User: What is the target, and where does the binder sit?

Expert: It is a Flavobacterium protein annotated as lipopolysaccharide-assembly, possibly just one domain of it. The site spans several strands, with neighboring loops and a lysine-rich helix. Every structure and outcome here comes from a prediction model, and real binding may differ.

User: The target sequence is: MKFGTIFLLLLLTSCVSTTNKLFYNKELKRETEVQLIKSSDFNIAISDYKLNGEIDSLLIADFSKKKIKLVNKKAKYVLIIDEFNYQIDKVKADVLDSNGMSTGNYGIQLNINLKLKSNIVDTLTKEKKEFNWNLGDTKPVHSDLVFDFFAVDSEQSFNPGKPLTNCFNAMSHKIVKFIEKKK

The starting minibinder, 67 residues long, is: ERYLVNYLLNYIDDPDDDDDPGYLLKIEIYKIEDGEFDLAAAEEVLLKEDDEEERKGHIKELFKRVR

This is the structural model for those sequences.
């Protein structure tokens, strides 16, 4: 399930700051071919995490919405995706009382972190930009009632598709800005 | 009543892009009931840098909306 939690959560609060810059829908003026190159290291990592089909679906869907046509043949622009790291960390979370004061106890939140590198190259001008991505998501898994840090099963608690979707939304936006030469 | 505060910083490592401030602070406050979590408030804030005191200030302001 694609979890539009950020937008749903914003709708539940009447005074929330807008964050629409990271969920950009601005598209190219004209459909533009971009050669997609996935490094062997990226392909190995995606296979190890069993994400092959999901990655291709996410890339195609989000990039197509912005008129970026990913191709596996020569094109003026080349997108290189490299250096993939996907990890889940357990982190202490503050537990507050009804007055907003720390109880001195901690819950556990799980953080999923997607670290990825991408490069966009204009093969005619030789202009190049490198982007480093650290996007993720978080969720609570334990209260301060019972604290067993080692018993928490981190892998059963996350859908990795959400942080990947967020990453590709940001990446496709940077590609639109690169091709349109906006800053 | 007790509450759990989740936060996470998302970032895009592109220092030449002034339109993307580099950090999106995601804050969620959950009410704890019988070992379960009910989302009570959420906010996303754009930051130019990771500043602990600014982060804490946003959390405190968001918590006022829960009560």

How do they meet?

Expert: The binder's first strand forms backbone hydrogen bonds with the target's D94, L96, N132 and N134. An acidic binder loop makes salt bridges with the target's K129, K174 and K177, and the binder's helix rests near the target's S98. This is our initial working design.

User: Trial 1 mutates the binder with E1S, V5P and Y7F. The backbones of E1, V5 and Y7 bond to the target's S98, D94 and Q109, respectively. What happens?

Expert: The variant is predicted to bind much more weakly, and no reliable pose emerges. Proline lacks an amide hydrogen, so V5P may break the strand pairing, though it is not tested alone.

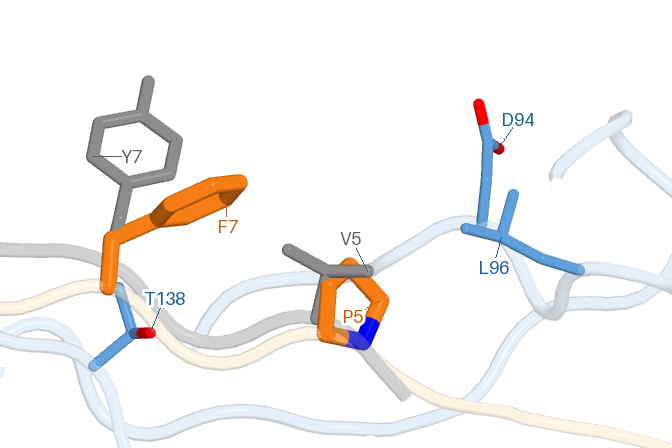
V5P and Y7F near the target's D94, L96 and T138, with old side chains gray, new ones orange and target residues blue. Here and below, any dashes link polar atoms that lie close in one sampled model; the text follows the consensus of the predictions, so the two can differ.

User: Trial 2 brings N6L and D14F. N6 lies against the target's Q109, while D14 pairs with its K129 and K174.

Expert: This is computed to be favorable and becomes the working design. L6 reaches the target's Q109, T138, K139 and P140, and F14 meets its Y24, W133, A170, H173 and K174. Added nonpolar packing probably outweighs the lost salt bridges, but either mutation could be responsible.

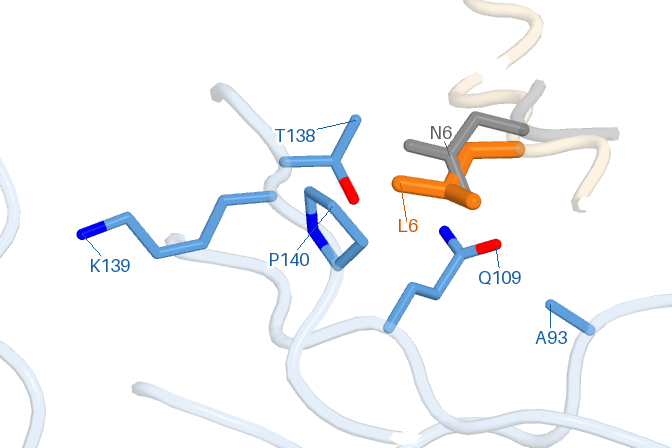
N6L with the target's A93, Q109, T138, K139 and P140.

User: What about R2F, F14Y and E28D in trial 3? R2 touches the target's V95 and pairs with its D144, F14 has those new contacts, and E28 sits near the like-charged target residue D137.

Expert: Predicted binding is about the same, so the working design stays. F2 trades the salt bridge for packing against the target's V95, D97 and T103, while Y14 only grazes its K174 and D28 remains near its D137. Gains and losses may cancel.

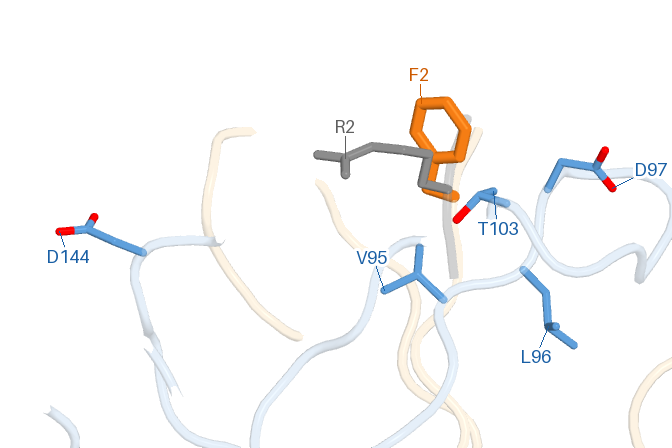
R2F beside the target's V95, L96, D97, T103 and D144.

User: Trial 4 tries L6K, D16E and R65E. L6 covers the target's Q109 and T138 to P140, D16 pairs with its K129, and R65 brushes its T13.

Expert: A much weaker binder is expected, with no dependable placement on the target. Burying a lysine beside the target's K139 could be costly, although the other mutations may contribute.

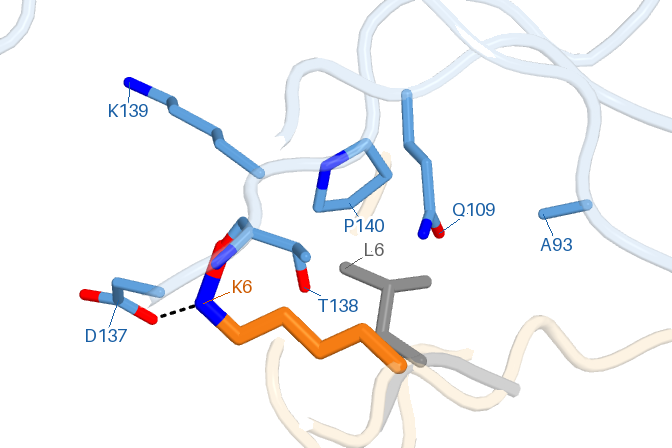
L6K among the target's A93, Q109 and D137 to P140.

User: In trial 5, L6I changes that same position, alongside E44A and L46F. E44 rests on the target's T18 and T19, and L46 skims its L22 and Y24.

Expert: Little change in binding is computed, and the mutations are not kept. The pose shifts, yet I6 retains leucine's partners, suggesting that either aliphatic shape fits. A44 and F46 hardly reach the target.

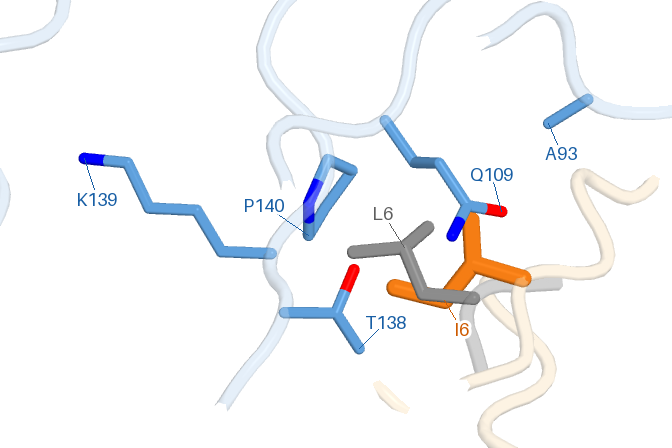
L6I with the target's A93, Q109, T138, K139 and P140.

User: Trial 6 combines D13E, K26S and F37Y. D13 hydrogen-bonds with the target's N132 and K174, K26 bonds to its G136 backbone, and F37 lies along its P140 to S143.

Expert: The variant is predicted to bind about as well, leaving the working design unchanged. E13 makes only glancing contact, S26 makes nothing steady, and Y37 keeps the target's P140 and H142. The lost hydrogen bonds seem dispensable.

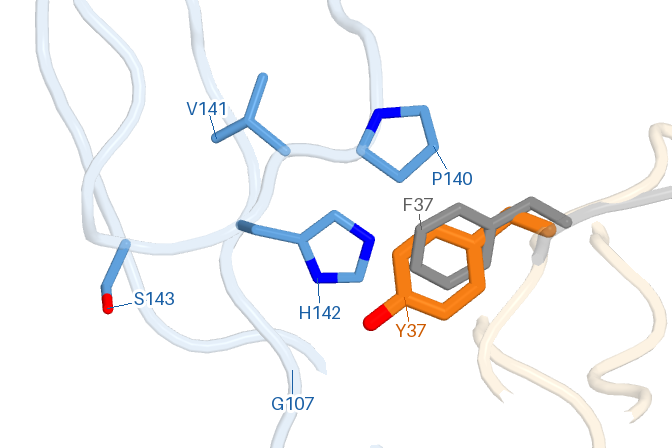
F37Y near the target's G107 and P140 to S143.

User: How do K26W and E28T fare in trial 7? K26 has that bond to the target's G136, and E28 is close to its D137.

Expert: Together they are computed to be unfavorable. W26 scarcely touches the target's T138, and T28 has no lasting contact. Since serine at 26 seems tolerated, tryptophan's bulk or the change at 28 is a likelier cause than the missing bond.

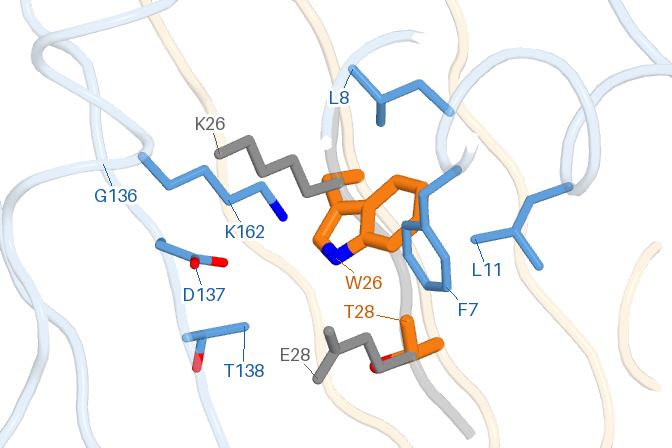
K26W and E28T with target residues including G136, D137, T138 and K162.

User: Trial 8 has E1D, L6F and I12V. E1 bonds to the target's S98 through its backbone, L6 occupies its usual patch, and I12 grazes the target's L22 and L135.

Expert: This variant is expected to be a weaker binder. D1 keeps its bond and V12 finds the target's W133, but F6 retains only Q109. The pose moves, and the binder's V5 loses its pairing with the target's D94. An aromatic ring may fit poorly at 6.

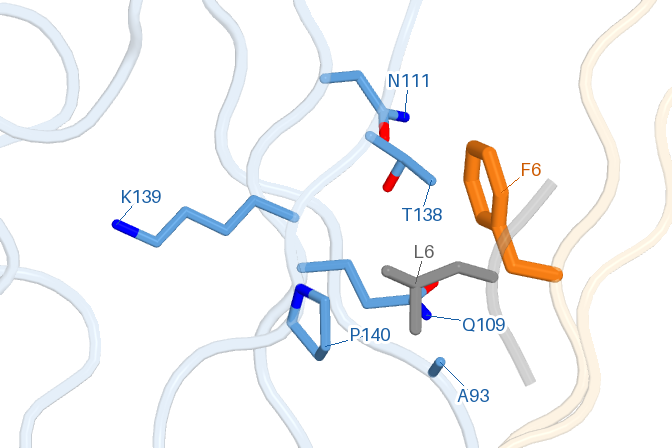
L6F among the target's A93, Q109, N111 and T138 to P140.

User: Trial 9 introduces E1G, Y11P and K26S. E1, Y11 and K26 hydrogen-bond to the backbones of the target's S98, N134 and G136, respectively.

Expert: The combination is predicted to bind more tightly and is carried forward. G1 keeps its bond, P11 packs against the target's N134, and S26 has no steady partner. In the shifted pose, the binder's I12 and D13 engage the target's Y24 and its P15 meets the target's F23, while the salt bridges from binder D16 and D17 disappear. Proline may redirect the chain toward these aromatics, though three mutations share the result.

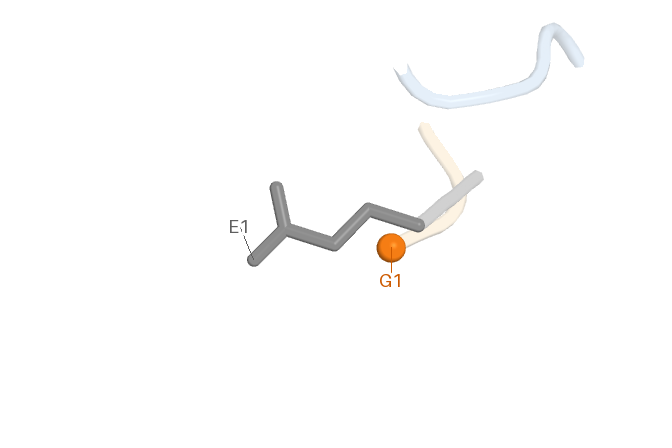
E1G, with no target residue close enough to be drawn.

User: Trial 10 is N10R with A41M. N10 touches the target's L135 and bonds to its G136 backbone, while A41 has no regular partner.

Expert: Weaker binding is predicted. R10 keeps the packing but loses the bond, and M41 reaches the target's C15. The pose shifts, separating the binder's I12 from the target's Y24. Asparagine's short amide may suit this spot better than a long, charged side chain.

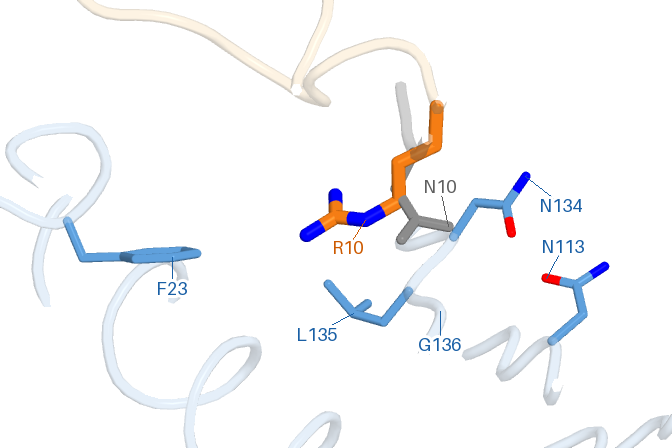
N10R near the target's F23, N113, N134, L135 and G136.

User: And V45M with R65L, in trial 11? V45 lightly touches the target's T19, and R65 its L9.

Expert: The pair is computed to be roughly neutral and is not adopted. L65 rests on the target's L11, while M45 remains marginal. That extra nonpolar contact apparently adds little.

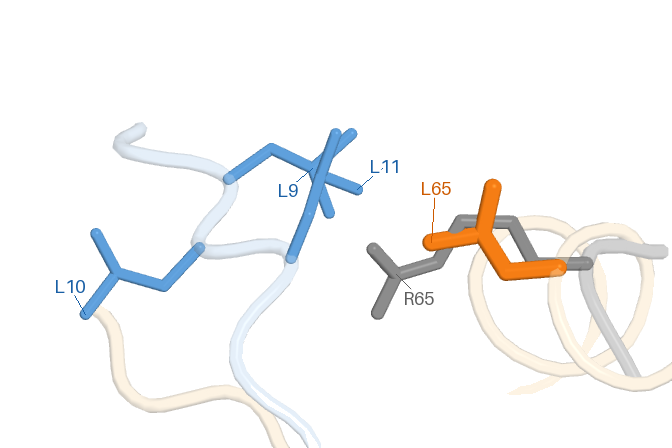
R65L beside the target's L9, L10 and L11.

User: Trial 12 makes Y3K, I32R and L39Q. Y3 pairs with the target's L96 backbone and touches its S98, I32 brushes its V95, and L39 brushes its L12 and T13.

Expert: These are computed to be strongly unfavorable, and the model finds no convincing pose. Replacing three hydrophobic side chains with polar ones could disrupt either the interface or the binder's own fold.

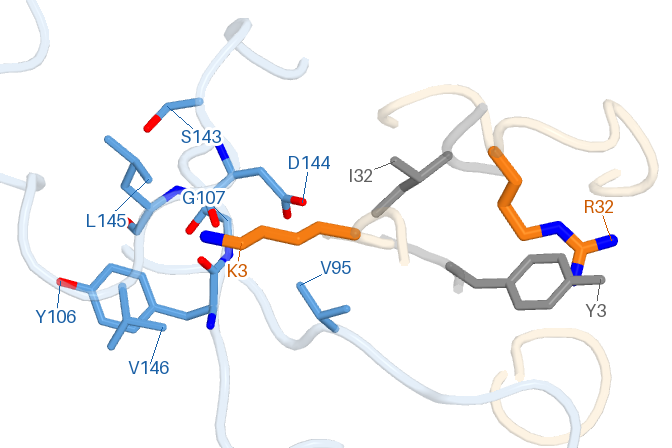
Y3K and I32R, overlaid on the earlier design's pose, near target residues including V95, Y106, G107 and D144.

User: Trial 13 is R65K alone, where arginine just reaches the target's L9.

Expert: No real difference in binding is expected, so arginine stays. K65 has no persistent contact, consistent with a peripheral position.

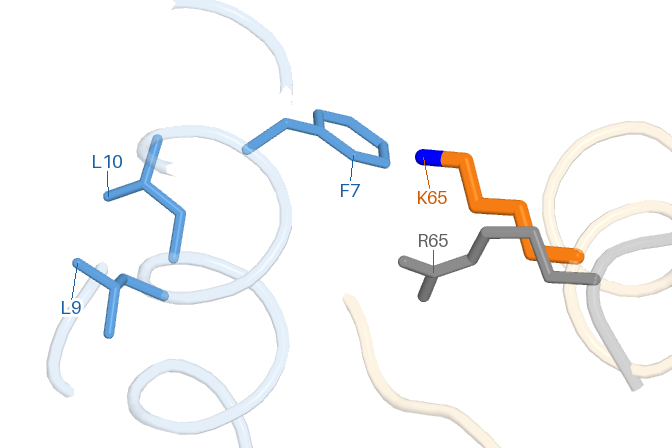
R65K with the target's F7, L9 and L10.

User: Trial 14 pairs P11R with P15F. P11 lies on the target's N134, while P15 sits against its F23, Y24 and H173 and makes backbone bonds to its helix.

Expert: The variant is predicted to bind more weakly. R11 hardly meets the target's N134, and F15 keeps only a backbone bond to its K174. The pose shifts, and the binder's I12 and D13 leave the target's Y24. The prolines may hold this segment in shape.

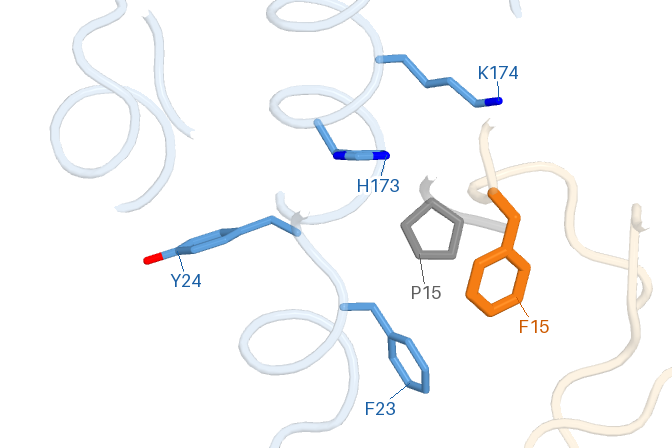
P15F among the target's F23, Y24, H173 and K174.

User: Trial 15 is F63H, in the binder's helix. F63 packs against the target's L96, S98 and G100.

Expert: The mutation is computed to be unfavorable. H63 keeps those partners and even bonds to the target's D97 backbone. A polar ring may be a poor match for the target's L96, and the binder's I12 also loses the target's Y24.

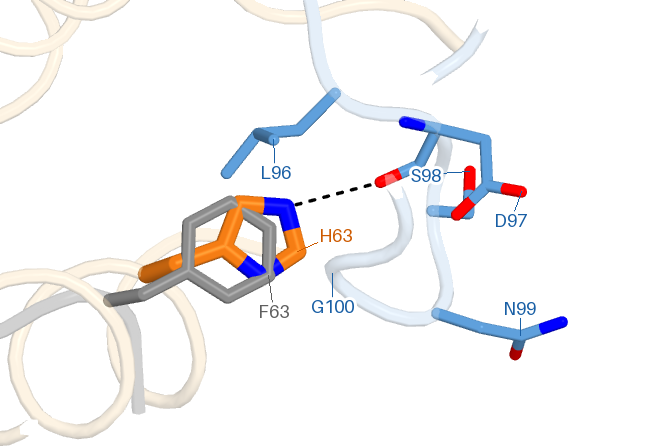
F63H beside the target's L96 to G100.

User: Trial 16 replaces the same phenylalanine, with the same contacts, through F63I.

Expert: A stronger binder is expected, and it becomes the working design. I63 touches the target's L96 and S98, giving up G100, and the binder's G1 gains a backbone bond to the target's S98. A compact hydrophobic side chain may seat this loop better, though the contacts alone do not settle why.

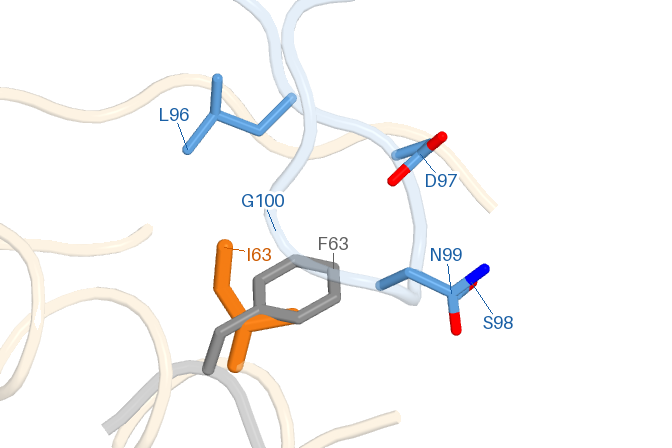
F63I beside the target's L96 to G100.

User: Trial 17 tries A42K, L46V and I63L. A42 skims the target's L10, L11 and C15. L46 now pairs with the target's I6 backbone and touches its T19 and F23, and I63 rests on its L96 and S98.

Expert: Much weaker binding is predicted. The pose moves, K42 lands near the target's K162, and V46 and L63 make only faint contact. Charge repulsion and lost packing could both contribute.

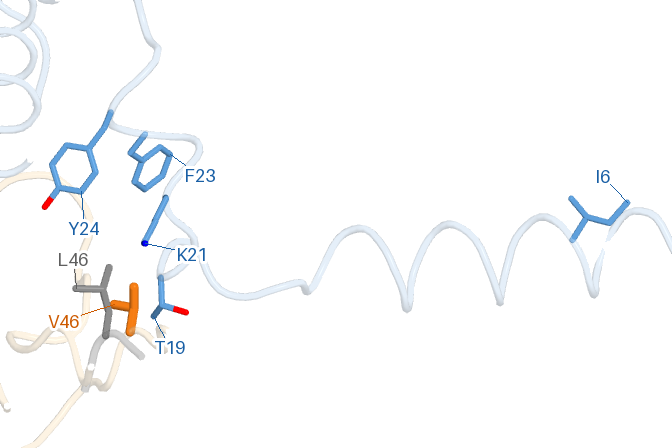
L46V near the target's I6, T19, K21, F23 and Y24.

User: Trial 18 is P11R by itself, replacing the proline against the target's N134.

Expert: It is expected to be a much weaker binder. R11 only grazes that asparagine. The binder's D16 and D17 regain their salt bridges, but its I12, D13 and P15 lose their hold on the target's Y24 and F23. This largely reverses the contact changes of trial 9, suggesting that proline sets up the aromatic contacts.

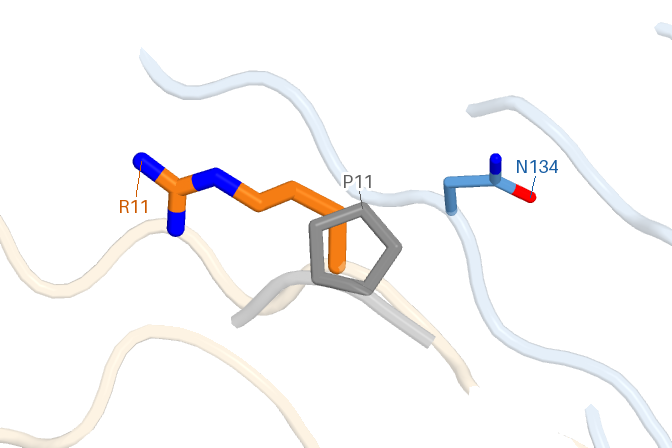
P11R beside the target's N134.

User: Which design comes out best overall?

Expert: The one from trial 16, carrying E1G, N6L, Y11P, D14F, K26S and F63I. It is predicted to bind much more tightly than the start, with a confidently modelled interface.

Its sequence is: GRYLVLYLLNPIDFPDDDDDPGYLLSIEIYKIEDGEFDLAAAEEVLLKEDDEEERKGHIKELIKRVR

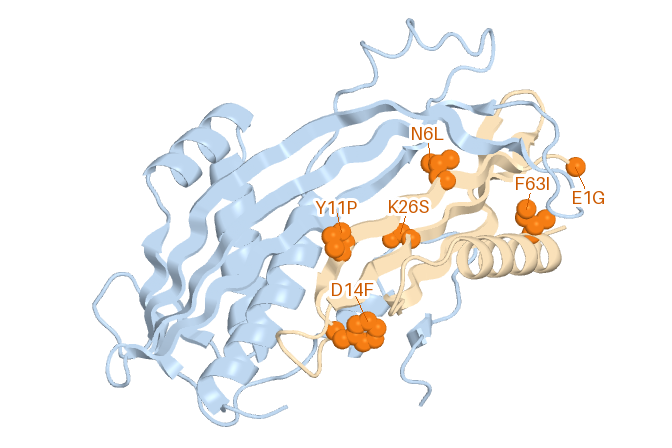
The final complex, with the target pale blue, the binder pale orange and side chains that differ from the start as orange spheres.

User: So what does this target want from a binder?

Expert: The predictions favor a first strand whose positions 3 and 5 pair with the target's L96 and D94. They favor leucine or isoleucine at binder position 6, against the target's Q109 and T138 to P140, and asparagine at 10, bonding to the target's G136.

Proline at binder position 11 has direct support, apparently presenting I12, D13 and P15 to the target's F23 and Y24. Those contacts seem worth more than the salt bridges they displace. At 63, isoleucine is preferred over phenylalanine or histidine beside the target's L96. F14 and L46 are reasonable to keep, though neither is tested alone, while position 65 is tolerant.

The clearest things to avoid are arginine at 11 and histidine at 63. Combined mutations also argue, less firmly, against proline at 5, lysine or phenylalanine at 6, polar replacements at 3, 32 and 39, and a positive charge at 42, near the target's K162.